Q: The target is bacterial molybdopterin-guanine dinucleotide biosynthesis protein A.

Target sequence: MLHIKSAKYIGDFRLWVAFDDGTSGEVDLEDKLVGPVFEPLKDKAVFSRVSVDPELETVVWPNGADLAPEFLKELHNDQIQPMQKAHG

Starting nanobody sequence: QVQLVESGGGLVQPGGSLRLSCAASGRYFSKSLINWVRQPPGKGLEWVSGINGKSTFIVYADSVEGRFTIIRDNDKKMVYLQMTSLKTEDTAVYYCAKDSRYFGELYYRFSSEGQGTQVTVSS

This is the structural model for those sequences.
Amino acid sequence: MLHIKSAKYIGDFRLWVAFDDGTSGEVDLEDKLVGPVFEPLKDKAVFSRVSVDPELETVVWPNGADLAPEFLKELHNDQIQPMQKAHG
Amino acid sequence: QVQLVESGGGLVQPGGSLRLSCAASGRYFSKSLINWVRQPPGKGLEWVSGINGKSTFIVYADSVEGRFTIIRDNDKKMVYLQMTSLKTEDTAVYYCAKDSRYFGELYYRFSSEGQGTQVTVSS
């Protein structure tokens, strides 16, 4: 089971996330903040208040929204894919 | 570590009412934003409603607003979906779920054991 160890706001709608499997990376959530739960996070003052809840072991925002670590890992991997495909 | 089990589904006539229950186990339930999602026959998942741990943030899909009410009882570790004025298009398997957004579609982490609860609205 994958967990988030830490997360840091790095500007815009981007986070640097570290997973408990020893990997880490940037995720850009700009195009993922859809629907009534996540639309409030389009305010950067709200988005930047992300934290990692030590009991849930994932990112949470002030309205209670959270994201699965597996989703964040997949998003990170998808966002670096064009560079890998360009070398292959 | 939250496990969620749905119940309360059944067969109702259009215009009827039904209350779904989502029973949680695990010690972090009171912190989790819980959602109801549904899967109509032959279609993908559709988000229905969400409620945060303190019941201070409550939202509904446009298609159910005014007819459905989400309610949370942290002492009993329950979330409910009170459905009224039911329509045939509300026919679906209903799931309660925590967190997650999947690329391009709504994606929720269900408990691995969740079977959902069937709601059928038919005359």
């Amino acid at each position: 089971m994958l967990h988030i160890k830490s997360a840091k706001y790095i500007g815009d709608f981007r986070l640097w996330v570290a997973f408990d499997d020893g990997t880490s990376g940037e995720v850009d959530l700009e195009d993922k903040l859809v629907g009534p739960v996540f639309e409030p996070l389009k305010d950067k003052a709200v988005f930047s208040r992300v934290s990692v809840d030590p009991e849930l072991e994932t990112v949470v925002w002030p309205n209670g929204a959270d994201l699965a670590p597996e989703f964040l890992k997949e998003l990170h991997n998808d966002q670096i894919q064009p560079m890998q495909k360009a070398h292959g | 570590q939250v496990q969620l089990v749905e119940s309360g589904g059944g067969l109702v006539q259009p215009g009827g009412s039904l209350r779904l229950s989502c029973a949680a186990s695990g010690r972090y339930f009171s912190k989790s934003l819980i959602n109801w999602v549904r899967q109509p026959p032959g279609k993908g998942l559709e988000w229905v409603s969400g409620i945060n741990g303190k019941s201070t943030f409550i939202v509904y899909a446009d298609s159910v607003e005014g007819r459905f009410t989400i309610i949370r009882d942290n002492d009993k570790k329950m979330v409910y979906l009170q459905m009224t004025s039911l329509k045939t298009e509300d026919t679906a398997v209903y799931y309660c779920a925590k967190d997650s957004r999947y690329f391009g579609e709504l994606y929720y982490r269900f408990s691995s054991e969740g079977q959902g609860t069937q709601v059928t609205v038919s005359s």

A: All structures and binding effects here are computed predictions, not measurements.

Q: Numbering sequentially along each chain, does changing the binder's Phe57 to Tyr improve binding, or is it a liability?

A: It's a predicted liability. Phe57 rests against target Val37, Pro40 and Asn63, whereas the variant has no reliable docked position. The added hydroxyl may suit this largely nonpolar patch poorly.

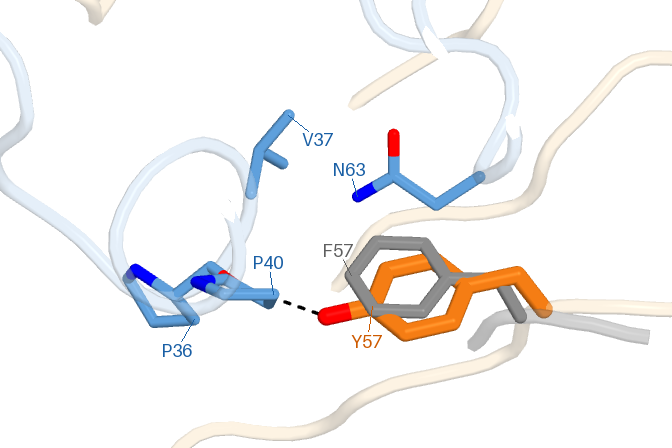
Phe57 to Tyr, with the old side chain gray, the new one orange, and target Pro36, Val37, Pro40 and Asn63 blue. Each close-up shows one of several predicted models, with close polar atoms joined by dashes; the text counts only contacts that most of the models share.

Q: Is it true that the Tyr28 to Leu variant binds more poorly than the parent sequence?

A: No, predicted binding is comparable. Leucine keeps tyrosine's contact with target Glu55 and adds Leu56, so the ring seems dispensable. The parent sequence stays.

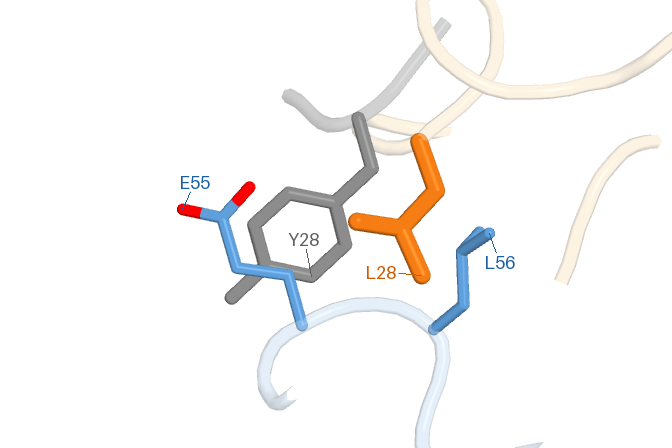
Tyr28 to Leu, with target Glu55 and Leu56.

Q: Would Lys31 to Tyr leave the nanobody binding any differently?

A: Yes, far more weakly in the prediction. Lys31 forms salt bridges with target Asp53 and Glu55. Tyrosine offers these acids no positive charge, which may explain why no dependable complex emerges.

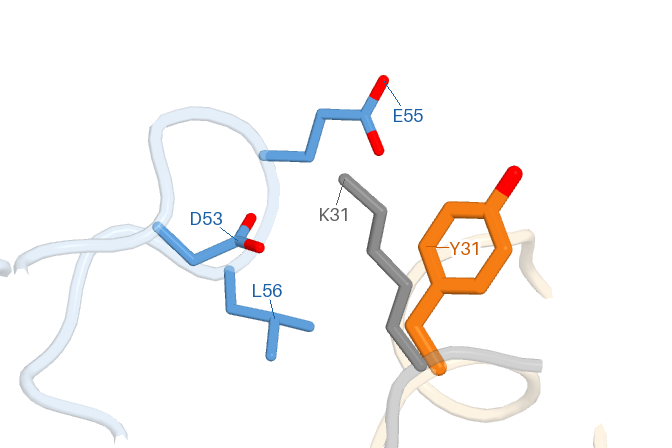
Lys31 to Tyr, overlaid on the parent's pose, with target Asp53, Glu55 and Leu56.

Q: What happens if we go with Arg101 to Gly, Phe103 to Ser and Arg109 to Tyr?

A: Predicted binding is roughly unchanged. Positions 101 and 103 start without stable contacts; Gly101 now grazes target Phe38, Asp66 and Leu67, and Ser103 hydrogen-bonds to the target's Gly35 backbone. Position 109 loses target Ala68. Gains and losses may cancel, and nothing is kept.

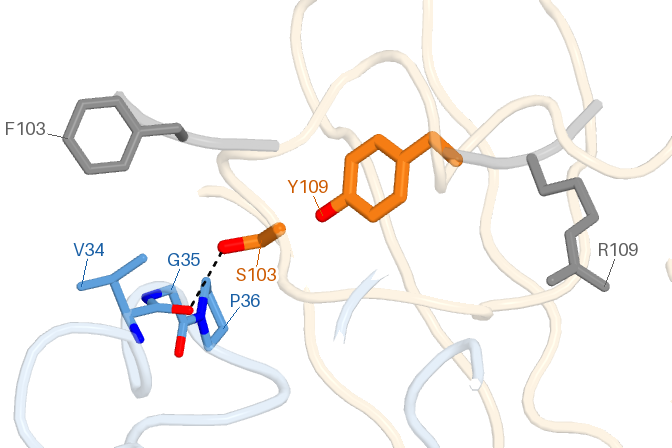
Arg109 to Tyr and Phe103 to Ser, with the parent overlaid on the new pose beside target Val34, Gly35 and Pro36.

Q: Do Tyr28 to Leu, Tyr102 to Arg and Arg109 to Tyr together help or hurt?

A: Neither; they're predicted to be neutral. Leu28 again adds target Leu56, Arg102 leans on target Phe71 where tyrosine only brushes it, and Tyr109 retains target Ala68. The extra contact brings no clear benefit, so the parent sequence stands.

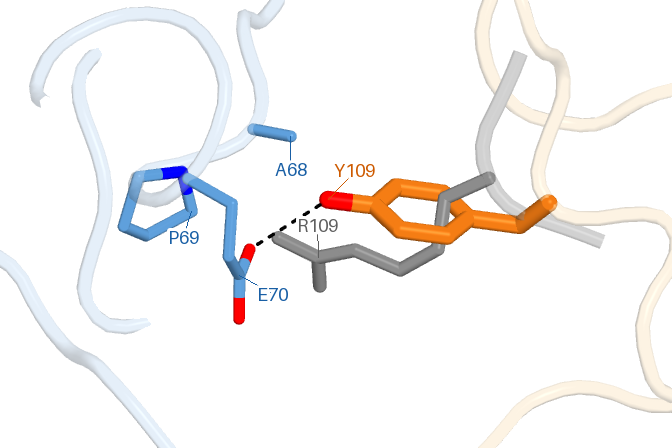
Arg109 to Tyr, with target Ala68, Pro69 and Glu70.

Q: Does the variant with Lys54 to Asp, Phe57 to Tyr and Arg109 to Leu bind more poorly than the parent sequence?

A: Yes, predicted binding is far weaker, with no trustworthy pose. In the parent, Lys54 has no stable partner, Phe57 meets the target's Val37 patch and Arg109 meets target Ala68. Tyr57 is unfavorable alone, and the other substitutions may compound that.

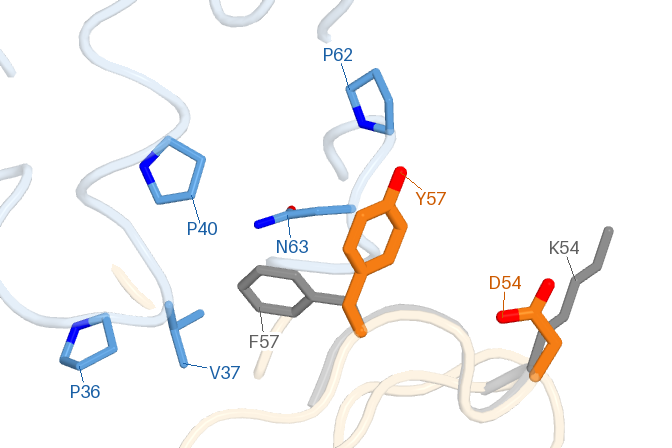
Phe57 to Tyr and Lys54 to Asp, overlaid on the parent's pose, with target Val37, Pro40, Pro62 and Asn63.

Q: Would Arg101 to Gly, Tyr102 to Phe and Arg109 to Tyr change binding?

A: No, the prediction is essentially the same, so none is kept. The binder repositions: residue 102 trades light contact with target Phe71 and Glu74 for packing against Val34 and Gly35, while binder Leu106 reaches Phe71. Gly101 skims target Phe38, Asp66 and Leu67, and Tyr109 keeps target Ala68.

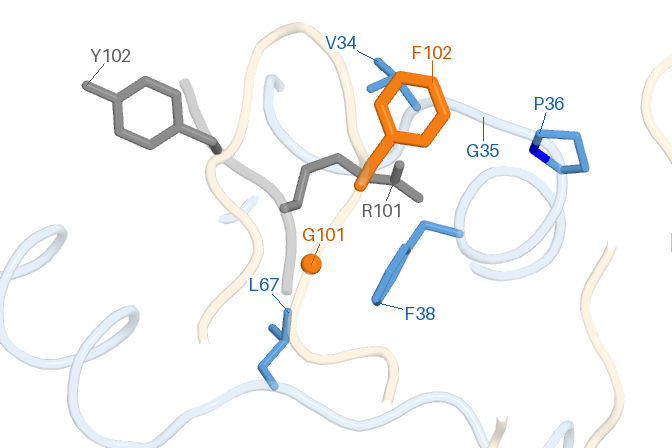
Tyr102 to Phe and Arg101 to Gly, with the parent overlaid on the new pose beside target Val34, Gly35, Phe38 and Leu67.

Q: What happens with Tyr28 to Asn, Lys31 to Val and Arg101 to Gln?

A: Binding is predicted to weaken, and the variant cannot be placed with confidence. In the parent, Tyr28 touches target Glu55, while Arg101 has no lasting contact. Valine cannot replace Lys31's salt bridges, a plausible cause that this combination doesn't isolate.

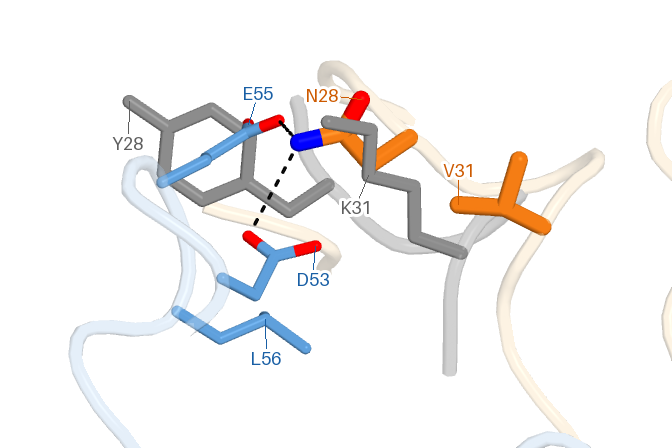
Lys31 to Val and Tyr28 to Asn, with target Asp53, Glu55 and Leu56.

Q: Is Asn35 to Phe an improvement or a liability?

A: It's a large predicted liability. Binder Asn35 only grazes target Val37, yet the variant has no reliable pose. This framework position is usually partly buried, so a bulky ring may disturb the nanobody's own packing.

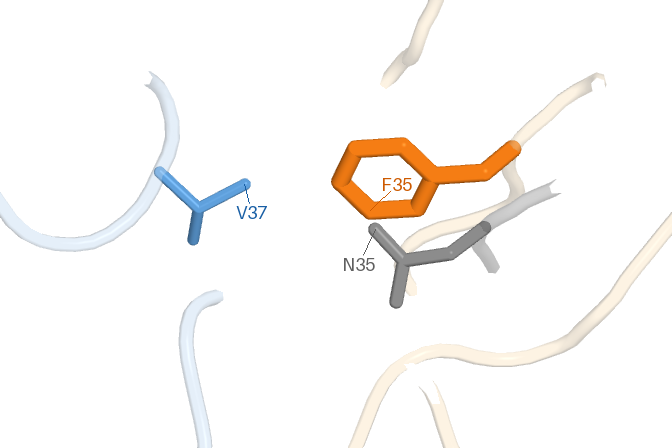
Asn35 to Phe, with target Val37.

Q: Is it true that Val59 to Leu, Ser100 to Asn and Gly104 to Thr give poorer binding?

A: Yes, far poorer in the prediction. In the parent, Val59 lies against target Pro36, Ser100 hydrogen-bonds to the target's Ala68 backbone, and Gly104 has no regular partner. The variant's placement is uncertain. Each substitution adds bulk, so crowding is possible, but none can be singled out.

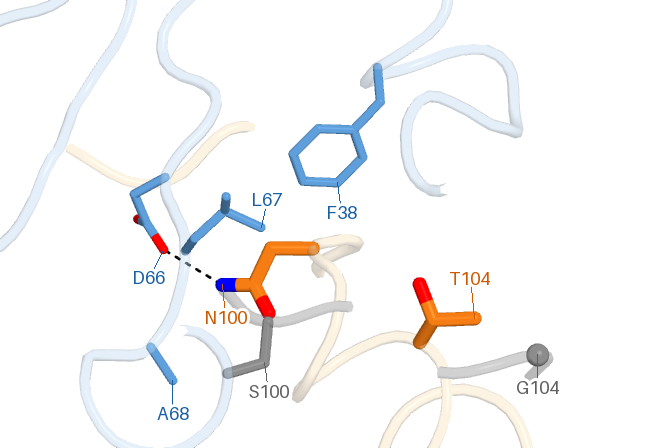
Ser100 to Asn and Gly104 to Thr, with target Phe38, Asp66, Leu67 and Ala68.

Q: Would Tyr28 to Leu, Ser32 to Leu and Tyr102 to Arg leave it binding any differently?

A: Yes, it's predicted to bind more strongly, and this becomes the parent sequence. In a shifted pose, both leucines press on target Leu56, which Ser32 only brushes. Arg102 grazes target Phe71, much as tyrosine does. The other substitutions appear in neutral variants, so nonpolar packing by Leu32 is the likeliest contributor, though it isn't tested alone.

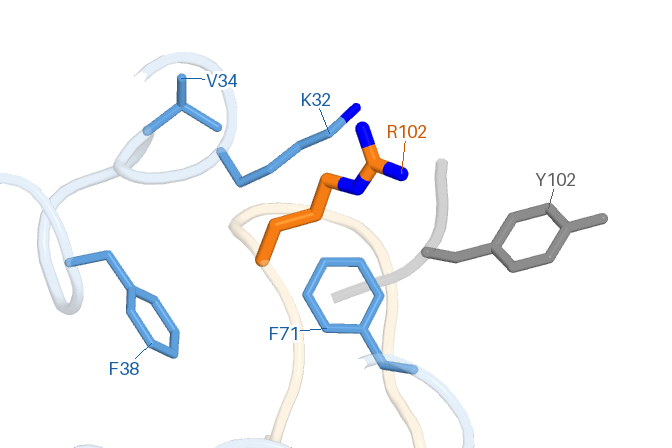
Tyr102 to Arg, with the previous parent overlaid on the new pose beside target Lys32, Val34, Phe38 and Phe71.

Q: What happens if we go with Ser100 to Gly?

A: Predicted binding hardly changes, and the parent sequence stays. The pose moves, but Ser100 has already lost its hydrogen bond in this parent, and glycine makes no lasting contact either.

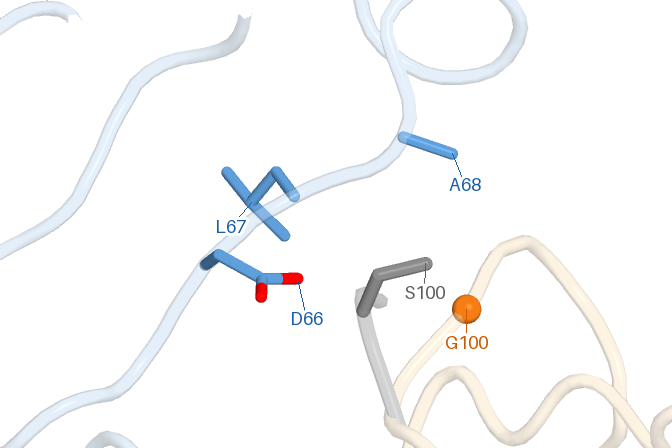
Ser100 to Gly, with target Asp66, Leu67 and Ala68.

Q: Do Leu28 to Arg, Lys31 to His and Arg102 to Lys help or hurt?

A: Neither; they're neutral in the prediction and aren't kept. The binder shifts and Lys31's salt bridges go, but His31 hydrogen-bonds to target Asp53. Arg28 adds a salt bridge to target Glu57 and a hydrogen bond to the Glu55 backbone, which may compensate. Lys102, like arginine, only skims target Phe71.

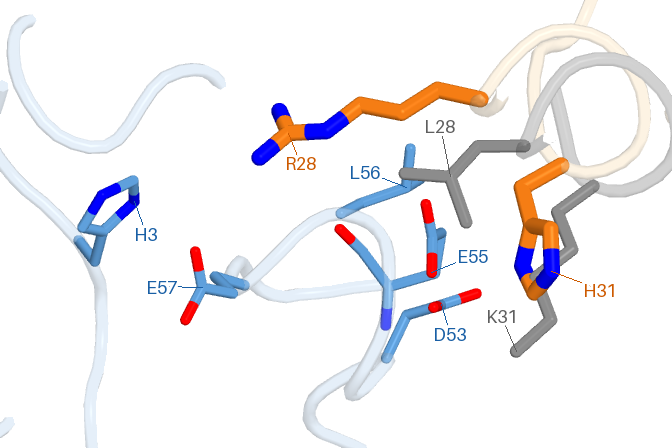
Lys31 to His and Leu28 to Arg, with target Asp53, Glu55, Leu56 and Glu57.

Q: Does the variant with Phe57 to Trp, Ser100 to Gly and Arg101 to Gly bind more poorly than the parent sequence?

A: No, predicted binding is stronger, and all three carry forward. As the pose adjusts, Trp57 keeps target Val37 and Asn63 and exchanges Pro40 for Pro36. Gly100 brushes target Val37, and position 101 gives up the contact with target Phe71 that it has in the parent. The broader ring or a more flexible loop could be responsible.

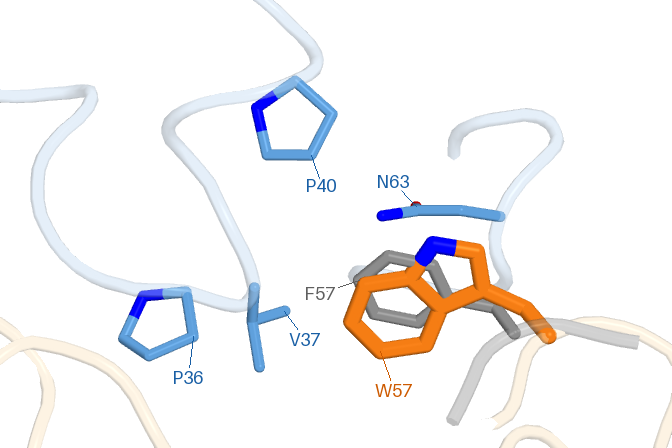
Phe57 to Trp, with target Pro36, Val37, Pro40 and Asn63.

Q: Would Asn52 to Ser, Lys98 to Arg and Leu106 to Ile make any difference?

A: Yes, modelled binding is far weaker. The binder moves, and the shorter Ser52 loses asparagine's hydrogen bond to the target's Asn63 backbone. Arg98 preserves the salt bridge with target Asp66, while position 106 swaps a glancing contact with target Lys32 for one with Phe71. The lost hydrogen bond is a plausible but unproven cause.

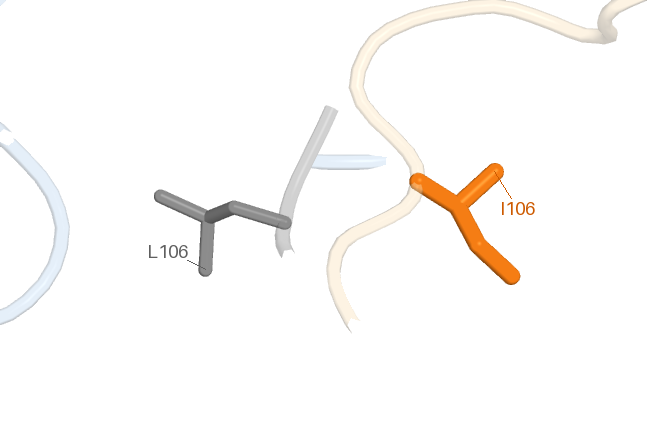
Leu106 to Ile, with the parent overlaid on the new pose and no target residue near enough to draw.

Q: What happens to binding with Glu105 to Pro?

A: It improves greatly in the prediction, giving a new parent sequence. Glu105 has no stable partner, whereas Pro105, in a shifted pose, nestles against target Phe38, Leu67 and Phe71. Binder Gly100 also gains a backbone-to-backbone hydrogen bond with target Ala68, and Leu106 meets target Gly35. Proline probably suits this hydrophobic patch better than a charge does, and may stiffen the loop in a useful shape.

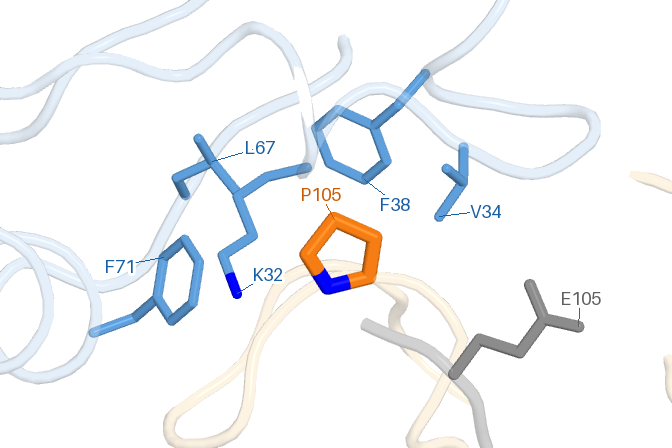
Glu105 to Pro, with the previous parent overlaid on the new pose beside target Phe38, Leu67 and Phe71.

Q: Does Gly101 to Ile improve binding, or is it a liability?

A: It's a severe predicted liability. Gly101 lightly touches target Ala68 and Phe71, and isoleucine only grazes Leu67. The binder shifts, however, so its Asp99 loses target Phe38 and its Pro105 loses Phe38 and Leu67. A branched side chain seems incompatible with this loop arrangement.

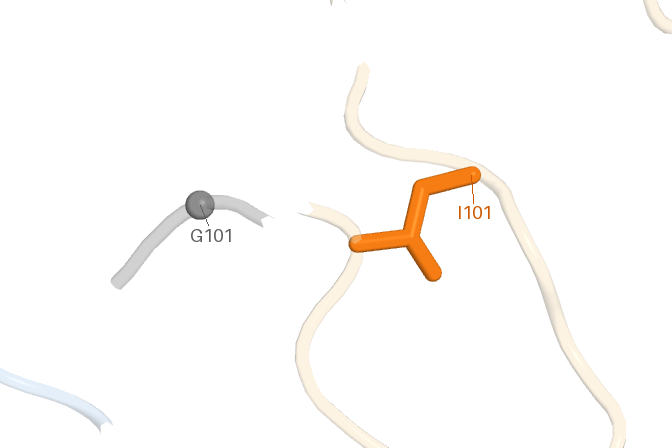
Gly101 to Ile, with the parent overlaid on the new pose and no target residue near enough to draw.

Q: Is it true that Leu28 to Arg, Pro105 to Ile and Leu106 to Thr weaken binding?

A: Yes, predicted binding is far weaker. Arg28 adds a hydrogen bond to the target's Glu55 backbone, but position 105 loses the hydrophobic patch and 106 loses target Val34 and Gly35. Binder Asp99 and Gly100 also let go of target Phe38 and Ala68, respectively. Since Arg28 appears in a neutral variant, the substitutions at 105 and 106 are the likelier cause.

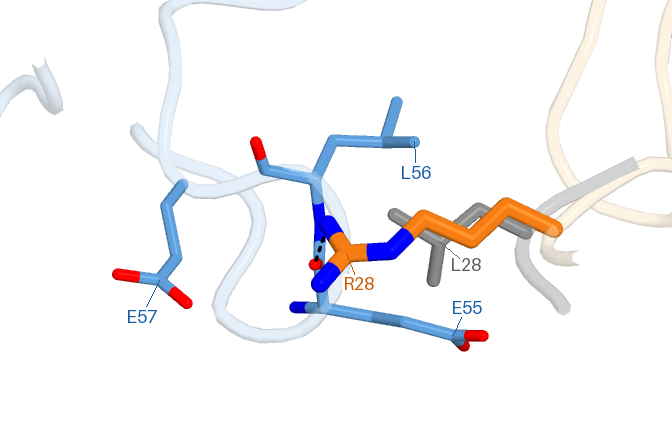
Leu28 to Arg, with target Glu55, Leu56 and Glu57.

Q: Which design is best overall?

A: It carries Tyr28 to Leu, Ser32 to Leu, Phe57 to Trp, Ser100 to Gly, Arg101 to Gly, Tyr102 to Arg and Glu105 to Pro. It's predicted to bind far better than the start, with a confidently modelled interface.

Final sequence: QVQLVESGGGLVQPGGSLRLSCAASGRLFSKLLINWVRQPPGKGLEWVSGINGKSTWIVYADSVEGRFTIIRDNDKKMVYLQMTSLKTEDTAVYYCAKDGGRFGPLYYRFSSEGQGTQVTVSS

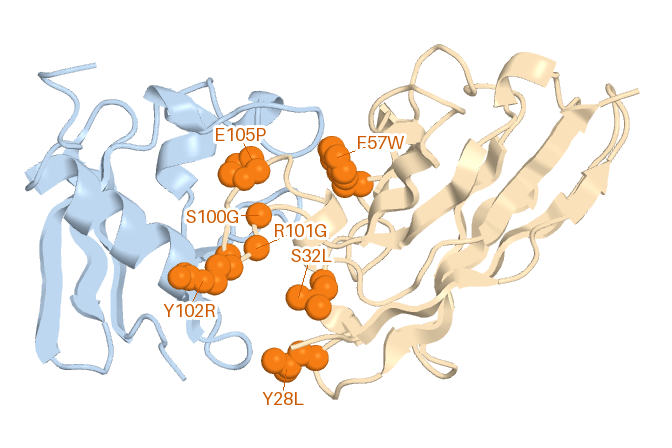
The final complex, with the target pale blue, the binder pale orange and side chains that differ from the start as orange spheres.

Q: What does this target want from a binder?

A: The predictions favor nonpolar packing, most clearly from binder Pro105 on target Phe38, Leu67 and Phe71. Around it, Leu106 covers target Val34 and Gly35, Asp99 meets target Phe38, and the Gly100 backbone bonds to target Ala68. Leucines at 28 and 32 suit target Leu56, while binder Leu33, Trp47 and Trp57 cover the target's Pro36 and Val37 region.

They also favor polar partners for the target's acids and exposed backbone: Lys31 for target Asp53 and Glu55, Lys98 for target Asp66, and Asn52 for target Asn63.

They disfavor tyrosine at binder position 57, phenylalanine at 35, isoleucine in place of Gly101, and removing Lys31's charge without compensation. Shortening Asn52 or replacing Pro105 and Leu106 also looks risky, though that evidence comes from combined substitutions.